# Fitting a minibinder to citrate pro-3S-lyase

This site on citrate pro-3S-lyase from Enterobacterales posed a mixed chemical problem. Its strands offered hydrophobic side chains beside glycines, while neighbouring loops presented backbone groups and charges that are costly to strip of water without a replacement partner.

The target sequence, possibly a single domain: MFGNNVFTRVKRSENKKMAEIAHFLKENDLSVDTTVEVFITVSRDDRLIACGGIAGNIIKCVAISESVRGEGLALTIAIIPVGRR

The starting minibinder, 75 residues long: QNFANMTEEEAKAALRKVQEAVNPKIPIDYDQAARVLIRQIRSAKDEEEAKKIIAETLKIFAEFIRLFAEILDEN

This is the structural model for those sequences.
């Protein structure tokens, strides 16, 4: 993993993590869609910087923090998934 | 083209191109996603920053498509 970004799979049953996701989405004028069963979060220093969810096969509830824009988040994310194979 | 003034329709088109290139079986809620992209661009100070933000944001969506494709294959 490049940098200090942490990717986490979050199920709806994980109440504390889901509350954090709901707050993050609300800051982006979104709410947790009840049909979304799994989220992926990206955290830095234990703070959410991005998240996204999936309902069936449809990606929903994507939010990206404005405070980390331009820090190369996209490059870090792209390298990490490929490196796991 | 002025990337800082991207319309919702242009944002949806860019996102659709990425989604179809990465995995056409995993659609995105394009209304929500377009708003994300436009919001990210609005904070840009100049056109070079806007271009960089567009590329970074589209890469994030591409990675979510790839990651969720792996999750769907597990189920």

None of these binders was made or tested; structures and binding effects alike were predicted. All substitutions were in the binder, and each trial was compared with the parent sequence, the best design up to that point.

## 1. Positions 63, 64 and 72

Introducing glutamate 63 to lysine, phenylalanine 64 to isoleucine and leucine 72 to isoleucine gave a large decline in predicted binding. In the binder's third helix, Phe64 had covered target Ile40, Cys51 and Gly52, which isoleucine scarcely reached. That loss was a plausible cause, although binder Lys63 also shifted from target Ile77 to Phe7.

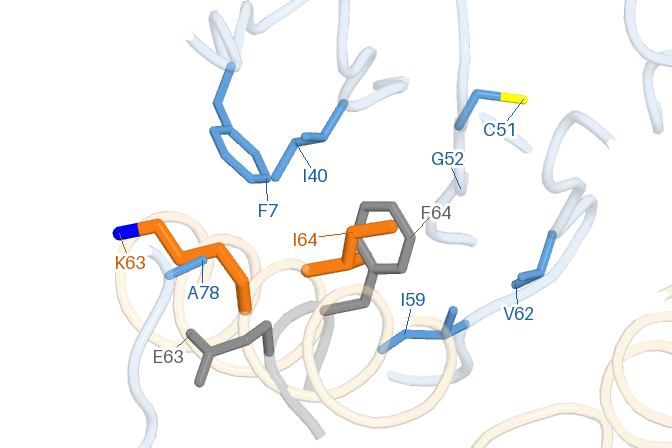
Phenylalanine 64 to isoleucine and glutamate 63 to lysine, with old side chains gray, new ones orange, and target residues including Phe7, Ile40 and Cys51 blue. Only one of the repeated predictions is pictured each time, with dashes for its possible hydrogen bonds; the discussion ignores those that don't recur across predictions.

## 2. Positions 52, 57 and 59

With lysine 52 to arginine, threonine 57 to asparagine and lysine 59 to arginine, predicted affinity increased. Of these third-helix residues only Arg52 made steady contact, hydrogen bonding to the backbone of target Gly70, so its guanidinium group may have supplied the gain. All three were carried forward.

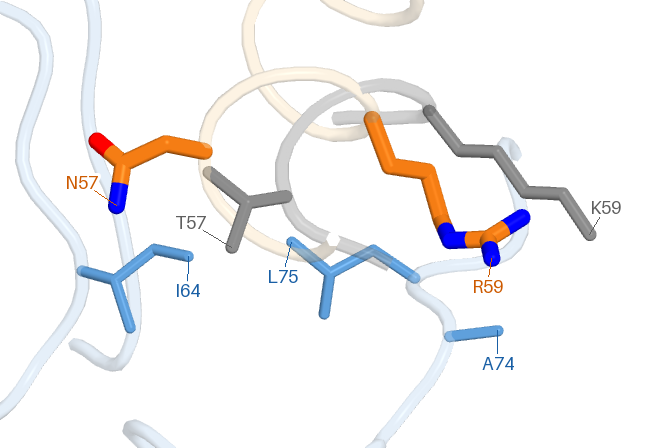
Lysine 59 to arginine and threonine 57 to asparagine, with target Ile64, Ala74 and Leu75.

## 3. Positions 27, 61, 67 and 68

Given proline 27 to valine, phenylalanine 61 to valine, leucine 67 to tryptophan and phenylalanine 68 to isoleucine, the binder was predicted to bind far more loosely. It could not be placed reliably, leaving its contacts unknown. Binder Phe68 had spanned target strand residues including Gly52, Gly53 and Ile54, making its removal one suspect.

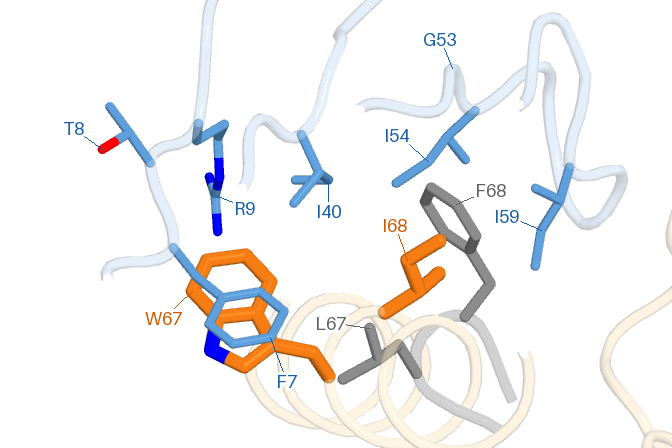
Phenylalanine 68 to isoleucine and leucine 67 to tryptophan, with target Phe7, Ile40 and Ile54.

## 4. Positions 56, 63 and 71

For glutamate 56 to alanine, glutamate 63 to aspartate and isoleucine 71 to valine, computed affinity showed no real departure from the parent sequence, which was retained. Binder Ala56 gave up hydrogen bonds to the target backbone from Gly70 to Leu73, and Val71 only grazed target Arg9 and Ile40. Those contacts were apparently dispensable, or offset by new packing.

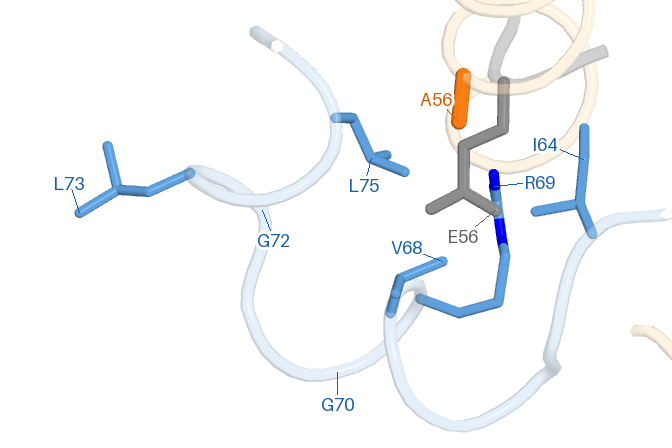
Glutamate 56 to alanine, with target Arg69, Gly70 and Leu73.

## 5. Positions 27, 36, 40 and 67

Changing proline 27 to lysine, valine 36 to histidine, glutamine 40 to asparagine and leucine 67 to methionine seemed to help predicted binding. In the binder's loop, Lys27 added a backbone hydrogen bond with target Asn57, plausibly through the amide hydrogen that proline lacks. On the second helix, His36 and Asn40 both bonded to the backbone of target Ile64. No substitution was isolated, and all four were kept.

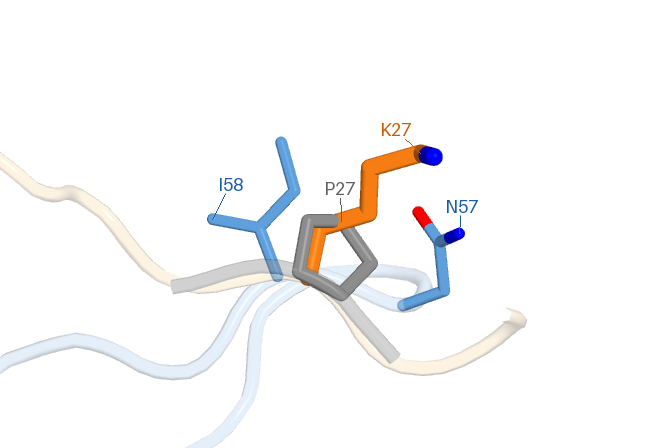
Proline 27 to lysine, with target Asn57 and Ile58.

## 6. Positions 36, 57 and 59

Reverting histidine 36 to valine, asparagine 57 to threonine and arginine 59 to lysine brought a decline in predicted binding. The latter two positions kept their packing, whereas Val36 could not hydrogen bond to target Ile64 and withdrew from target Asn28 and Ala63. This suggested that the histidine mattered.

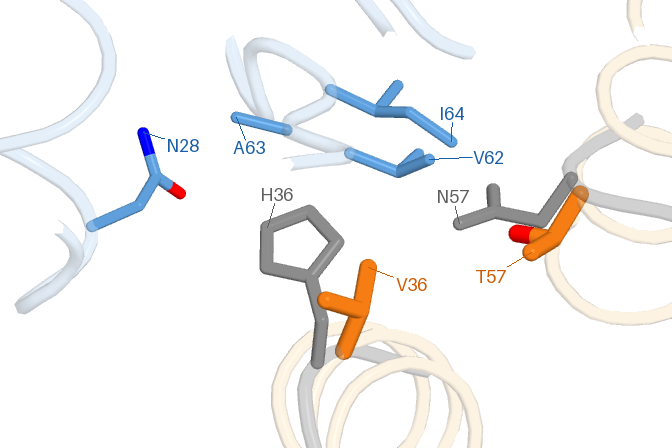
Histidine 36 to valine and asparagine 57 to threonine, with target Asn28, Ala63 and Ile64.

## 7. Positions 36, 39 and 53

With histidine 36 to tyrosine, arginine 39 to threonine and isoleucine 53 to aspartate, modelled affinity decreased sharply. Tyrosine preserved the histidine's contacts, but threonine abandoned the salt bridge to target Asp29, and aspartate traded packing against target Arg69 for a bond to the Gly70 backbone. These two losses seemed the likelier causes.

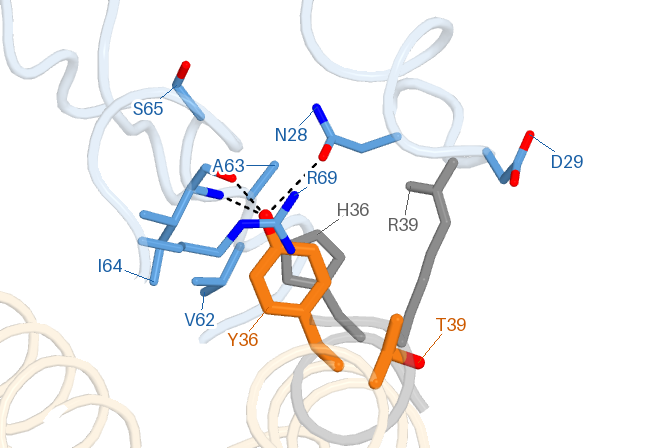
Histidine 36 to tyrosine and arginine 39 to threonine, with target Asn28, Asp29 and Ile64.

## 8. Positions 29, 63 and 71

Carrying aspartate 29 to glutamine, glutamate 63 to lysine and isoleucine 71 to tyrosine, the binder was expected to bind much more loosely. The contacts did not explain so large a fall: most persisted, and Tyr71 gained a hydrogen bond to target Glu37 while leaving target Ile40.

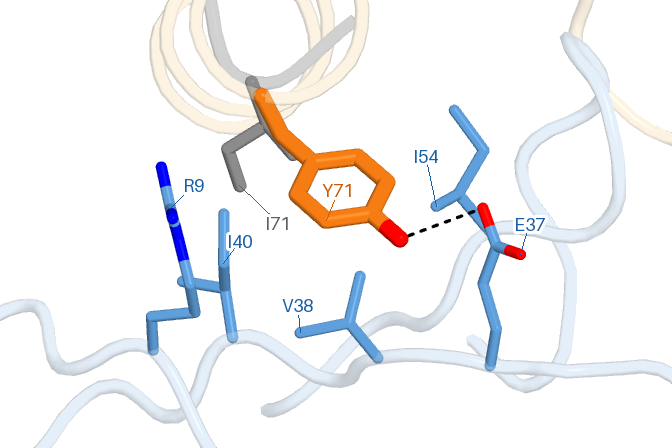
Isoleucine 71 to tyrosine, with target Arg9, Glu37 and Ile40.

## 9. Positions 29, 39, 40 and 72

For aspartate 29 to alanine, arginine 39 to methionine, asparagine 40 to phenylalanine and leucine 72 to tyrosine, the prediction was a steep decline from the parent sequence. The second helix lost its salt bridge to target Asp29 and hydrogen bonds to target Glu27, Asn28, Ile64 and Arg69. Nonpolar replacements probably left these groups poorly satisfied.

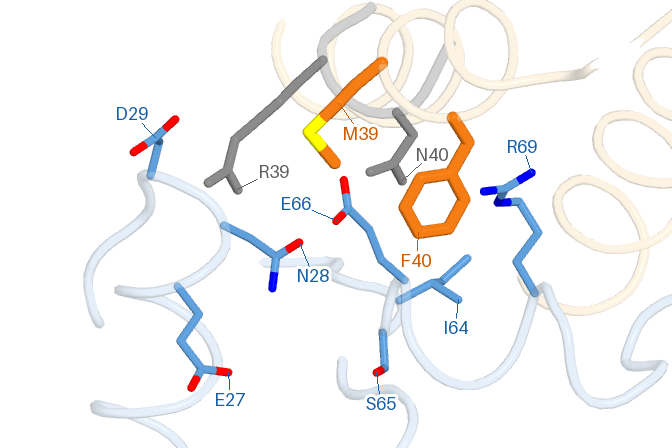
Arginine 39 to methionine and asparagine 40 to phenylalanine, with target Asp29, Ile64 and Arg69.

## 10. Positions 53, 54 and 61

Changing isoleucine 53 to valine, isoleucine 54 to leucine and phenylalanine 61 to isoleucine appeared to help computed binding. Val53 still met target Arg69, Ile61 still met target Val62, and Leu54 made no steady contact. The benefit may have been indirect, since binder Gln32 gained a hydrogen bond to the target's Val62 backbone. This became the parent sequence.

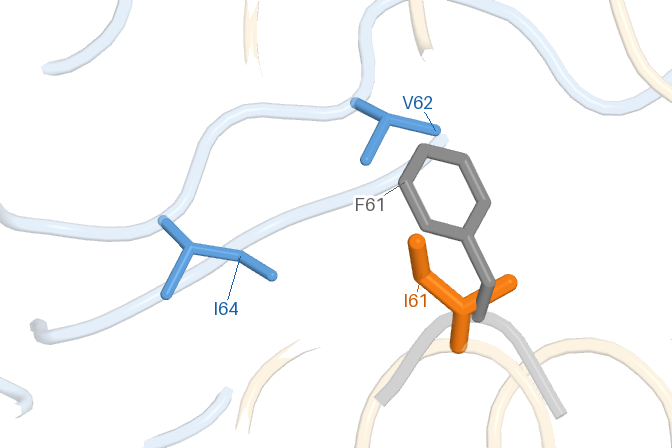
Phenylalanine 61 to isoleucine, with target Val62 and Ile64.

## 11. Positions 36, 61 and 64

Introducing histidine 36 to phenylalanine, isoleucine 61 to methionine and phenylalanine 64 to tyrosine produced a large drop in predicted binding. Phe36 lost the hydrogen bond to target Ile64, and binder Arg39 switched from target Asp29 to Glu66. Tyr64 kept its packing and bonded to the backbone of target Cys51, perhaps without repaying the cost of burying a hydroxyl.

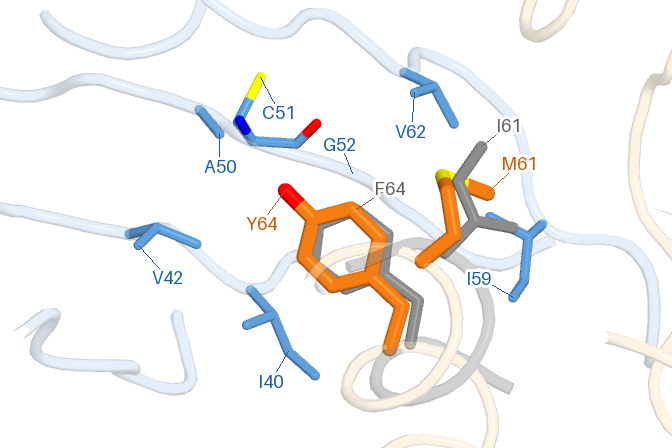
Phenylalanine 64 to tyrosine and isoleucine 61 to methionine, with target Ile40, Cys51 and Val62.

## 12. Positions 32, 52, 53 and 65

With glutamine 32 to leucine, arginine 52 to lysine, valine 53 to glutamate and isoleucine 65 to leucine, predicted affinity decreased. Leu32 lacked the amide that had bonded to the target backbone at Cys61 and Val62, and Lys52 left target Gly70. New bonds from Glu53 to target Ser67 apparently did not compensate.

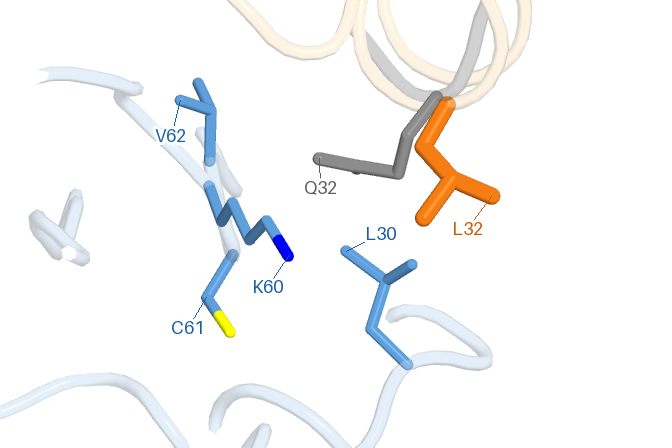
Glutamine 32 to leucine, with target Leu30, Cys61 and Val62.

## 13. Positions 26, 52 and 65

Given isoleucine 26 to arginine, arginine 52 to tyrosine and isoleucine 65 to valine, the binder was modelled as binding far more loosely. Arg26 hydrogen bonded to target Asn57 but brought a charged side chain against target Ile54 and Ile59, possibly at a desolvation cost. Tyr52 moved from target Gly70 to Leu73.

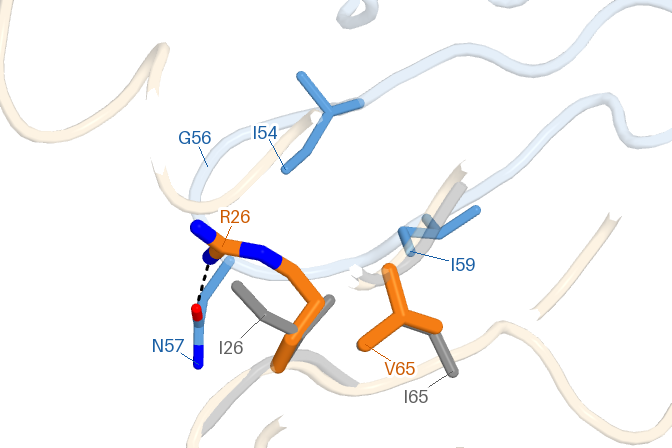
Isoleucine 26 to arginine and isoleucine 65 to valine, with target Ile54, Asn57 and Ile59.

## 14. Positions 49, 57 and 64

For glutamate 49 to tryptophan, asparagine 57 to tryptophan and phenylalanine 64 to asparagine, computed affinity fell far below that of the parent sequence. Small, polar Asn64 vacated the hydrophobic patch around target Phe7, Ile40 and Val42, while Trp49 forfeited a salt bridge to target Arg69. Either could have contributed.

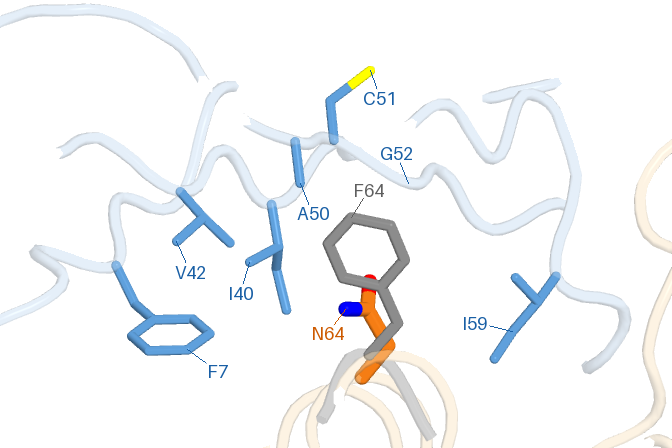
Phenylalanine 64 to asparagine, with target Phe7, Ile40 and Val42.

## 15. Positions 26, 39, 44 and 56

Changing isoleucine 26 to phenylalanine, arginine 39 to glutamine, alanine 44 to glutamine and glutamate 56 to isoleucine seemed to hurt predicted binding. Neutral Gln39 and Ile56 lost salt bridges to target Asp29 and Arg44, respectively. These losses may have outweighed broader packing by binder Phe26 and a bond from Gln44 to target Arg69.

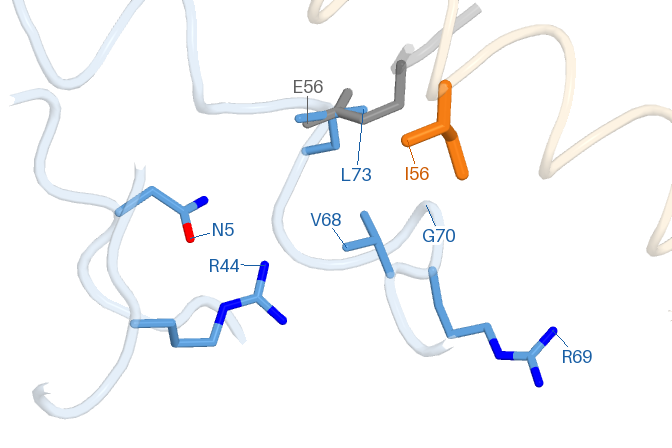
Glutamate 56 to isoleucine, with target Arg44, Arg69 and Gly70.

## 16. Positions 27, 44, 70 and 71

Introducing lysine 27 to isoleucine, alanine 44 to tryptophan, glutamate 70 to aspartate and isoleucine 71 to phenylalanine gave a decline in predicted binding. Binder Ile27 preserved the backbone pairing, but Phe71 left target Ile40. Trp44 settled against target Arg69, perhaps displacing binder Asn40 and Glu49, which each lost a contact there.

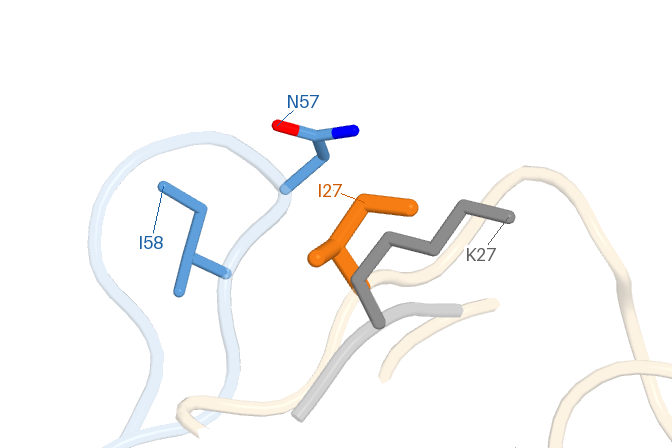
Lysine 27 to isoleucine, with target Asn57 and Ile58.

## What the target asked of a binder

The best design came from trial 10 and was predicted to bind far better than the starting minibinder.

Its sequence: QNFANMTEEEAKAALRKVQEAVNPKIKIDYDQAARHLIRNIRSAKDEEEAKRVLAENLRIIAEFIRMFAEILDEN

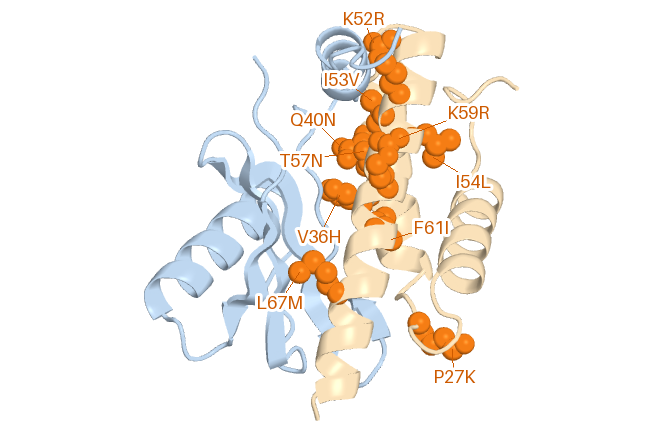
The final complex, with the target pale blue, the binder pale orange, and side chains differing from the start as orange spheres.

The predictions favored a hydrophobic third-helix face centred on binder Phe64 and Phe68, whose flat rings plausibly suited the target's glycine-bearing strand, flanked by Ile61, Ile65, Met67, Ile71 and Leu72. Alongside it, they favored nonpolar Ile26 and a loop whose backbone at positions 27 and 29 paired with target Asn57 and Ile59.

Against the target's loops they favored polar partners: binder Gln32, His36 and Asn40 for the backbone from Cys61 to Ile64, Arg39 for target Asp29, and Arg52 beside target Gly70. They disfavored designs that replaced either central phenylalanine, removed the second helix's polar bonds, charged position 26 or put an aromatic ring at position 71. Because substitutions always came in groups, each single-position preference remained an inference.